# Fitting a nanobody to the surface of Excise

A binder at this site on Excise faces mixed chemistry. A helix sets an acidic side chain and a hydroxyl among nonpolar residues, while a neighboring loop offers an arginine, a proline and exposed backbone. The task is to cover the nonpolar surface without leaving buried polar groups short of partners.

Excise sequence: MHQNGVVDELITSTCAGQILKKSGRTVVRHAEAGRIPIAARLPGPNGAYLFSRHVIEELARTLAVAS

Starting nanobody sequence: QWQLVESGGGLVQAGGSLRLSCTASGFTISTYNMGWYRQTAGNEREWVAFILTSGTTVYADSVKGRFTISRDNAKNTVYLQMNSLKPEDTAVYYCAAIPPDLSYISWGQGTPVTVSS

Computed backbone of the complex, before any changes:
Amino acid sequence: MHQNGVVDELITSTCAGQILKKSGRTVVRHAEAGRIPIAARLPGPNGAYLFSRHVIEELARTLAVAS
Amino acid sequence: QWQLVESGGGLVQAGGSLRLSCTASGFTISTYNMGWYRQTAGNEREWVAFILTSGTTVYADSVKGRFTISRDNAKNTVYLQMNSLKPEDTAVYYCAAIPPDLSYISWGQGTPVTVSS
């Protein structure tokens, strides 16, 4: 039986952008609006957003179909 | 003209269950990624769950195994079944609609949920 336990890898906005075919800045703008879910935020007043690779990959699949 | 209306919130004991509903008017949910967020006073909104246009469901780690998102396209309604509720789940829950190209987001007005210990 195959293992399907995927570690929920946290990725940067730049990496999420590569997957979504968007700039990292656009990913941040969408995340702040609630269009892309944020998995975690690093501490500090300007802490970076982190995203779940799995969630970003699923969003990318729906984006490709919409075009 | 476009509206998302949440219902089903209320007060529930820890360990209990609630089902939230979100009914859309003015547009058809079948072509949107639909989601639930929650917010406590003084904090940013926290993503809870999405159901994508494909039917795929994705969840925040904090709710996996306890919450289930589903959609009934005939009723133009999205549900959030919340089981094994904890006091930490206390929040205002918001429904959201996001087109697949991520170009905007439409929010509901929210439905409050309180989980007492």
């Amino acid at each position: 039986m195959h293992q399907n336990g995927v570690v929920d890898e946290l990725i940067t906005s730049t990496c999420a952008g590569q997957i979504l075919k968007k700039s990292g800045r656009t990913v941040v703008r969408h995340a702040e609006a609630g269009r892309i879910p944020i998995a975690a935020r690093l501490p500090g007043p300007n802490g970076a957003y982190l995203f779940s690779r799995h969630v970003i990959e699923e969003l990318a699949r729906t984006l490709a179909v919409a075009s | 003209q476009w509206q998302l209306v949440e219902s089903g919130g209320g007060l529930v004991q820890a360990g209990g269950s609630l089902r939230l509903s979100c009914t859309a008017s003015g547009f058809t949910i079948s072509t949107y990624n639909m989601g639930w967020y929650r917010q406590t006073a003084g904090n940013e909104r926290e993503w809870v769950a999405f159901i994508l246009t494909s039917g795929t469901t994705v969840y925040a780690d904090s709710v996996k195994g306890r919450f289930t998102i589903s959609r009934d396209n005939a009723k133009n309604t999205v549900y959030l079944q919340m089981n094994s509720l904890k006091p930490e789940d206390t929040a205002v829950y918001y429904c959201a609609a996001i087109p697949p190209d991520l170009s905007y987001i439409s929010w509901g007005q929210g439905t409050p949920v309180t989980v007492s210990s």

Residues are numbered sequentially along each chain, not by an antibody scheme. Every structure and outcome here reflects how a prediction model sees the interface, and none is a laboratory measurement. Each variant is made from, and compared with, the best design so far, called the template.

## CDR1 and CDR2 beside the helix

Binder residues N33 in CDR1 and T53 in CDR2 only graze target T62, and N33 also brushes target L59. What do N33H and T53I do together?

They are expected to enhance affinity, and this variant becomes the template. H33 packs against target L59 and T62 and hydrogen-bonds to the latter, while I53 also rests on T62. Framework W47 gains a hydrogen bond to the backbone of target I38. The larger side chains probably close a gap, though their contributions are not separated here.

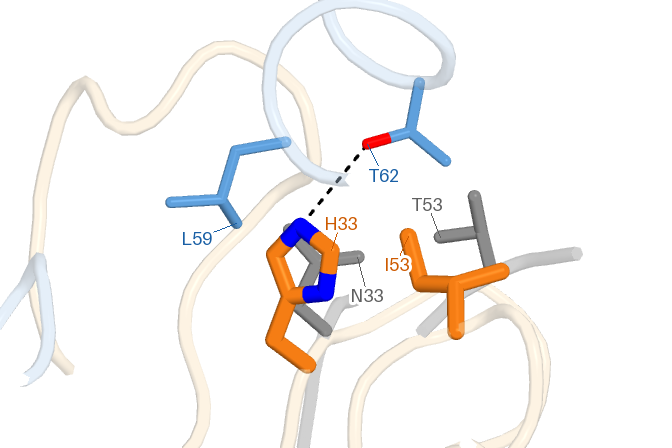
N33H and T53I beside target L59 and T62, with old side chains in gray, new ones in orange and target residues in blue. The close-ups each come from a single predicted structure, whose polar contacts are dashed; the description keeps to bonds found in a majority of the models.

## CDR2 and CDR3 across helix and loop

Binder L52 lies against target E58 on the helix, and binder I98 against target R35 in the loop. How do the isomer swaps L52I and I98L fare?

Computed binding goes down sharply. Both residues keep their partners and I52 adds target L59, but binder H33 and W47 lose their hydrogen bonds. Altered branching may shift the interface in a way that new contacts elsewhere cannot repay.

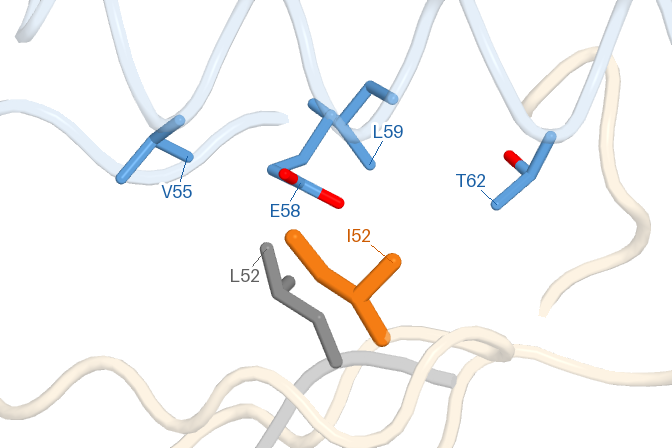
L52I with target V55, E58, L59 and T62.

Binder L102 touches target H30 and I36 and bonds through its backbone to target R35. What if L102Q accompanies L52R, next to target E58?

The pair is predicted to be strongly deleterious, and no reliable pose emerges. Arginine near glutamate does not guarantee a salt bridge, and glutamine may suit the nonpolar contacts of L102 poorly.

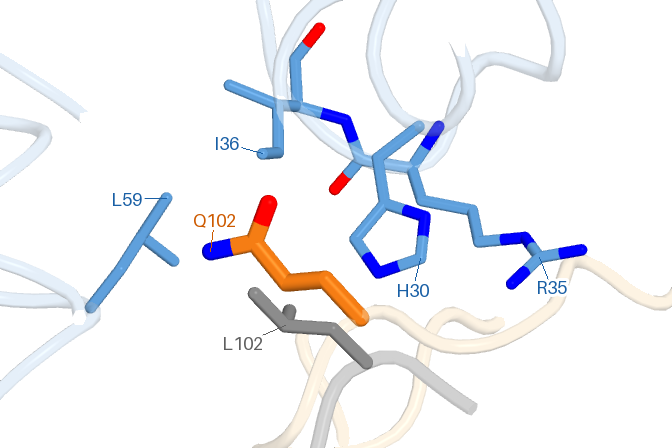
L102Q laid onto the template's pose, with target H30, R35, I36 and L59.

Binder T56 hydrogen-bonds to target E58, and binder P100 sits against target T62 and A66. What follows from T56K with P100F?

This variant comes out behind in the prediction. K56 touches E58 without the hydrogen bond, and F100 meets target L63 instead of the proline's partners. Losing either the hydroxyl or the proline's rigidity could be responsible.

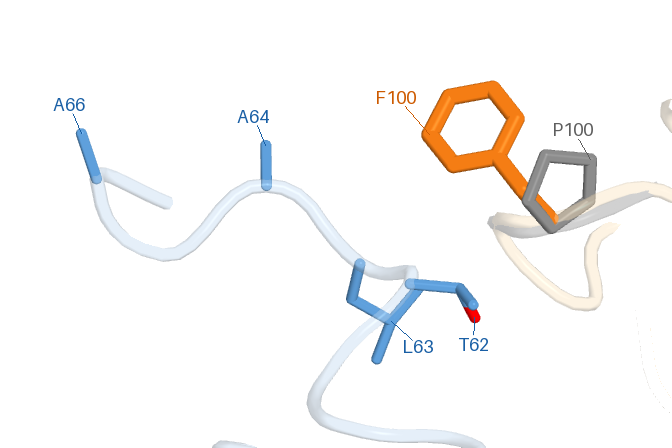
P100F with target T62, L63, A64 and A66.

Binder S54, like T56, hydrogen-bonds to target E58. How does the interface respond to S54K and T56Q?

The result is a large predicted loss, with the binder's placement uncertain. Short hydroxyl side chains may meet the carboxylate at a distance that longer, more flexible ones struggle to match, even with a favorable charge.

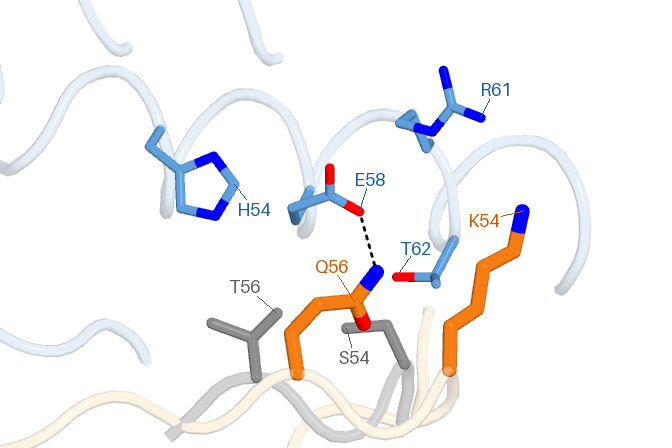
S54K and T56Q with target H54, E58, R61 and T62.

T56N changes a hydrogen-bond partner of target E58, while I98W changes a side chain resting on target R35. What is their joint effect?

They are expected to reduce affinity greatly. Without a dependable structure the cause is open: tryptophan may crowd the loop, or asparagine may miss the threonine's bonding geometry.

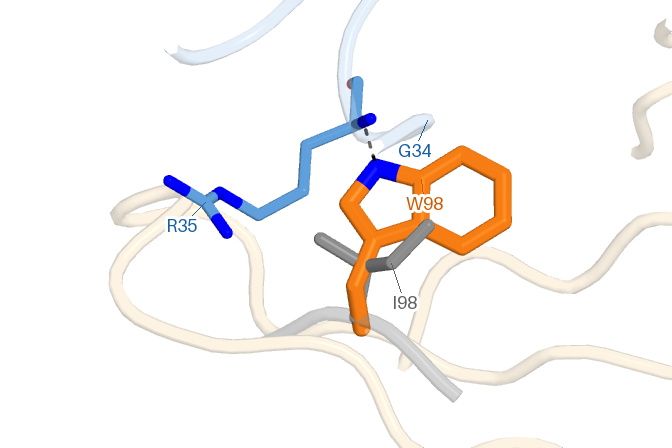
I98W with target G34 and R35.

## Binder position 50 and the target loop

The ring of binder F50 lies against target R35 and P37. What happens with F50D alone?

Computed binding falls steeply. The nanobody adopts a different pose, in which D50 touches target L42. The original arrangement apparently needs nonpolar surface here more than an acid near the arginine.

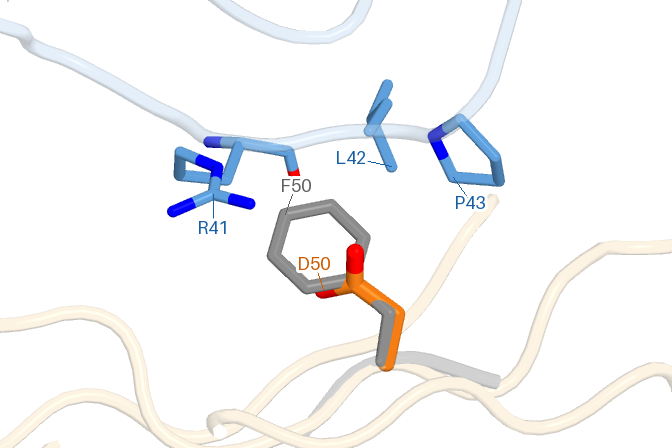
F50D with target R41, L42 and P43, the old binder laid onto the new pose.

Binder S103 bonds through its backbone to target R35. What comes of pairing S103L with F50R, which replaces the ring beside target R35 and P37?

The variant comes out far behind in the prediction and has no trustworthy pose. A positive charge near R35 is a plausible cause, although the leucine could also disturb CDR3.

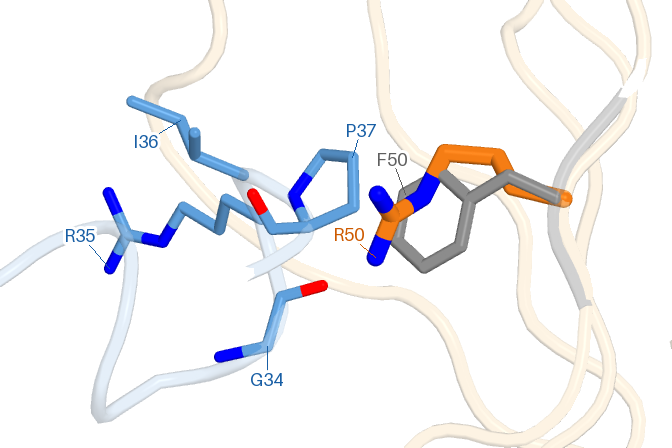
F50R laid onto the template's pose, with target G34, R35, I36 and P37.

Suppose F50S replaces that same ring while I53M changes a contact with target T62. Which way does computed binding move?

It goes down. M53 still packs against T62, but S50 hardly reaches target P37, and binder W47 loses its bond to the target backbone. The missing ring seems the likelier cause.

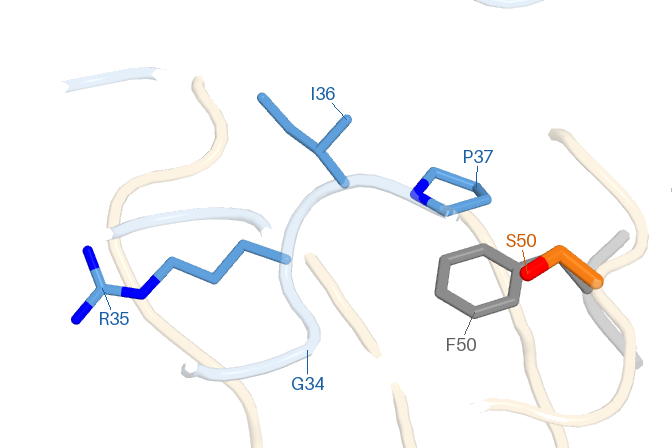
F50S with target G34, R35, I36 and P37.

Binder F50 and I98 both touch target R35. How do F50H and I98T compare with the template?

They are predicted to be deleterious. H50 keeps target P37 but lets go of R35, which T98 still touches. Binder W47 loses its hydrogen bond, and binder L102 leaves target H30. Roughly similar shapes may not suffice when both side chains become more polar.

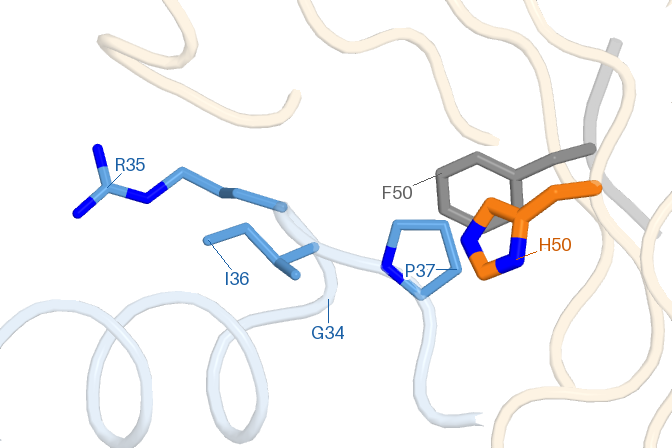
F50H with target G34, R35, I36 and P37.

## Around target E58 and L59

Binder H33 packs against target L59 and T62 and bonds to T62, while binder T56 bonds to target E58. What do H33L and T56K bring?

They bring a large predicted loss, and the complex cannot be modelled with confidence. Leucine's side chain cannot hydrogen-bond, and K56 lacks the E58 bond in the earlier variant, so two polar anchors may disappear together.

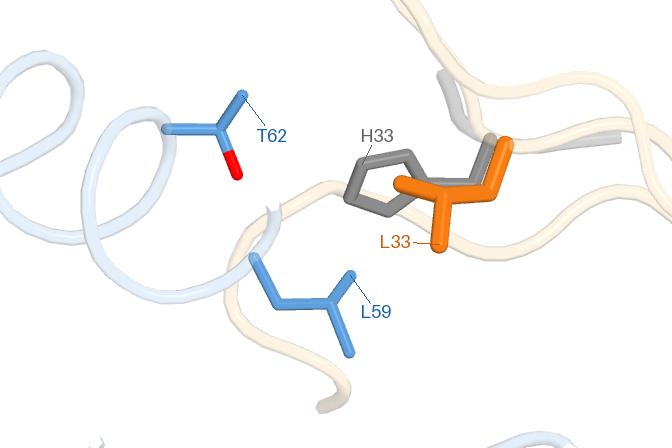
H33L with target L59 and T62.

Binder L52 rests on target E58. What is the effect of L52A by itself?

The mutation is predicted to be beneficial and joins the template. A52 still touches E58, binder W47 and F50 both gain target V55, and W47 adds target A39. In exchange, W47 loses its hydrogen bond, F50 leaves target P37, and binder Y37 stops packing against target G34. The smaller side chain probably lets the aromatic residues settle closer to the helix.

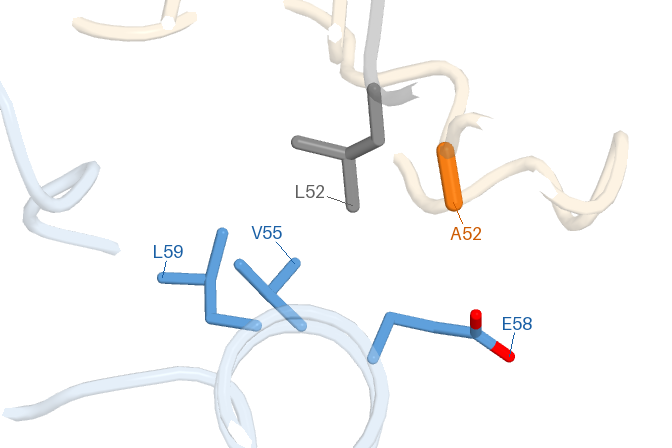
L52A with target V55, E58 and L59.

In this template, binder L102 lies against target L59 and L63. How does L102V fare?

It is expected to reduce affinity substantially. V102 keeps L59 but loses L63, and a new backbone bond from binder P100 to target T62 does not compensate. Leucine's extra reach appears to matter.

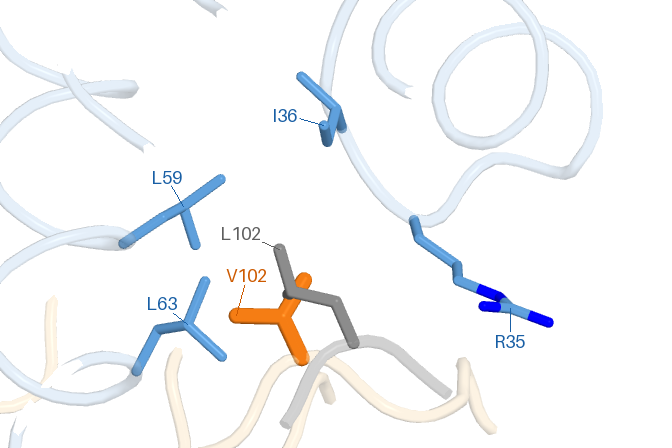
L102V with target R35, I36, L59 and L63.

Binder A52 contacts target E58, and binder I98 contacts target R35. What if both become aromatic, through A52Y and I98Y?

Computed binding drops a long way, leaving no well-defined pose. Crowding is a reasonable guess, in keeping with the preference for alanine at position 52, but either tyrosine could be responsible.

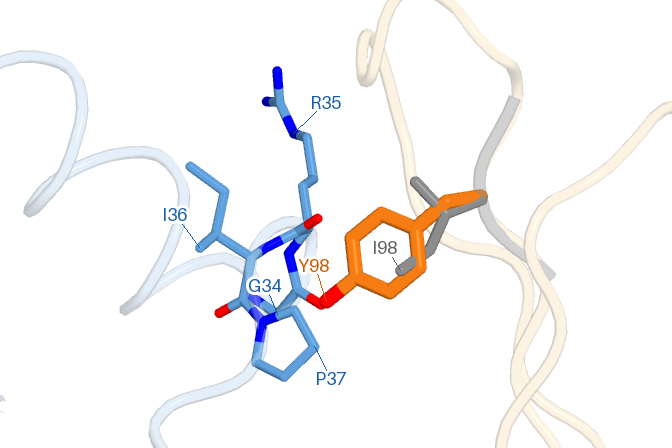
I98Y laid onto the template's pose, with target G34, R35, I36 and P37.

Binder H33 still touches target L59 and hydrogen-bonds to target T62. What does the reversion H33N do?

It causes a large predicted loss. N33 retains L59 but loses both packing and bonding with T62. Binder W47 leaves target V55 and binder F50 leaves target E58, although other contacts form. This single mutation isolates the histidine's value, which probably lies in spanning L59 and T62.

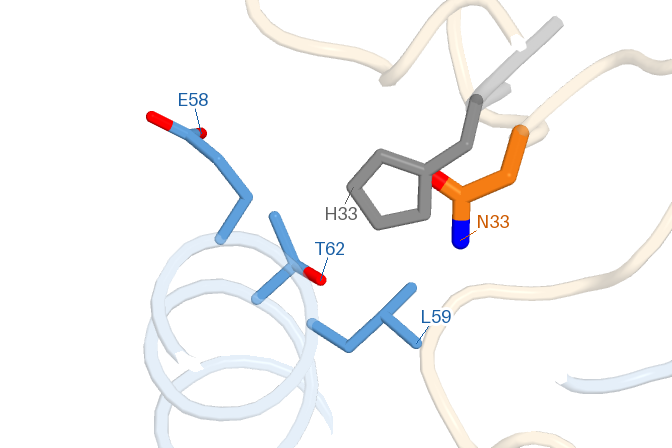
H33N with target E58, L59 and T62.

## The rim and the flanks of the helix

Binder T31 and P99 have no lasting contact with the target. What should we expect from T31D and P99D?

Computed binding goes up, and both mutations enter the template. Neither aspartate makes a steady contact, but CDR3 adjusts: I98 gains target P37, the P100 backbone bonds to target T62, and D101 bonds to the backbone of target A64. P100 gives up its packing against T62, and binder S103 its bond to target R35. Removing the proline may free the loop, though the contacts do not show which mutation helps.

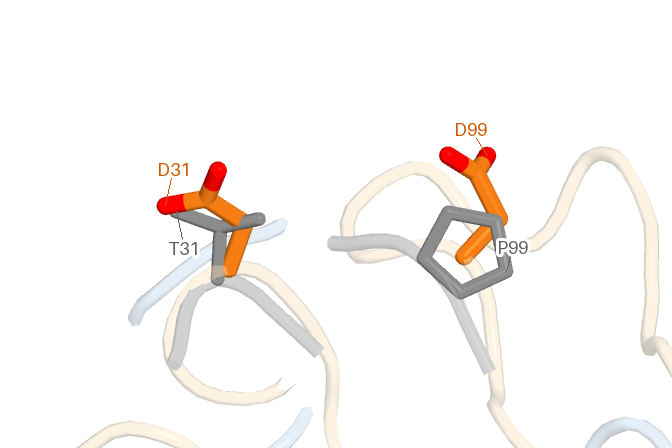
T31D and P99D, with no target residue close enough to be drawn.

Binder T56 packs against and bonds to target E58, and binder D101 now bonds to target A64. How do T56Y and D101W perform?

They come out behind in the prediction. Y56 lies against target H54 and E58, and W101 against target A66, but both hydrogen bonds are gone. Aromatic packing seems an inadequate replacement.

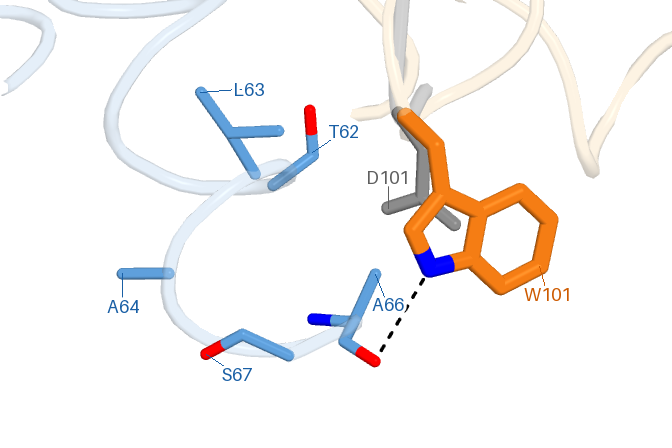
D101W with target T62, L63, A64, A66 and S67.

Binder S54 and T56 each offer target E58 a hydrogen bond. What happens when S54F accompanies T56Y?

The combination is expected to reduce affinity. F54 meets target R61 and T62, and Y56 meets target H54 and E58, but neither bonds to the carboxylate. Depriving that charge of its partners probably costs more than the rings supply.

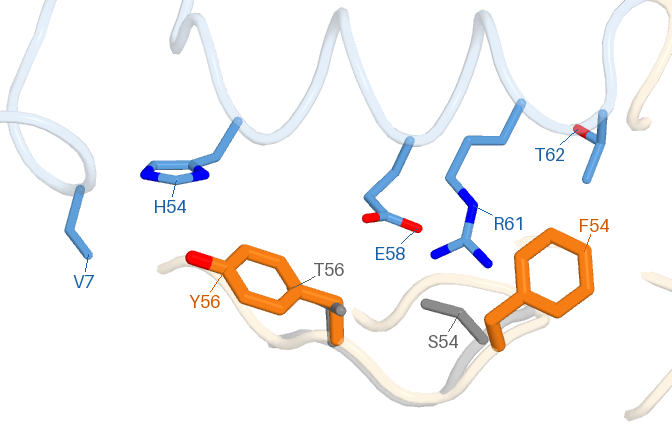
T56Y and S54F with target V7, H54, E58, R61 and T62.

## The whole interface

The best design carries T31D, N33H, L52A, T53I and P99D. It comes out far ahead of the starting nanobody in the prediction, with a confidently modelled interface.

Its sequence: QWQLVESGGGLVQAGGSLRLSCTASGFTISDYHMGWYRQTAGNEREWVAFIAISGTTVYADSVKGRFTISRDNAKNTVYLQMNSLKPEDTAVYYCAAIDPDLSYISWGQGTPVTVSS

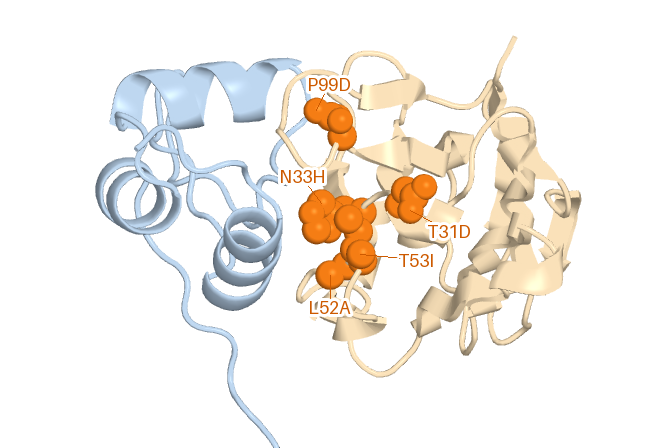
The final complex, with Excise in pale blue, the binder in pale orange and side chains that differ from the start as orange spheres.

Along the target helix, the predictions favor histidine at binder position 33 to span target L59 and T62, a small residue at 52, and a nonpolar ring at 50 to cover target V55, E58 and L59. Leucine at binder position 102 bridges that helix and the target loop. Each of these preferences has support from a single mutation.

Paired mutations suggest, less firmly, short hydroxyl side chains at binder positions 54 and 56 for target E58, isoleucine at 53 for target T62, isoleucine at 98 for target R35 and P37, and aspartate at 101 for the target backbone. Binder D31 and D99 are favored as a pair, apparently indirectly. Binder Y37, W47, V58 and I105 complete the interface but remain untested.

The predictions argue against bulk at binder position 52, polar or charged residues at 50, a shorter side chain at 102, and trading hydrogen bonds to target E58 for a positive charge or a larger ring.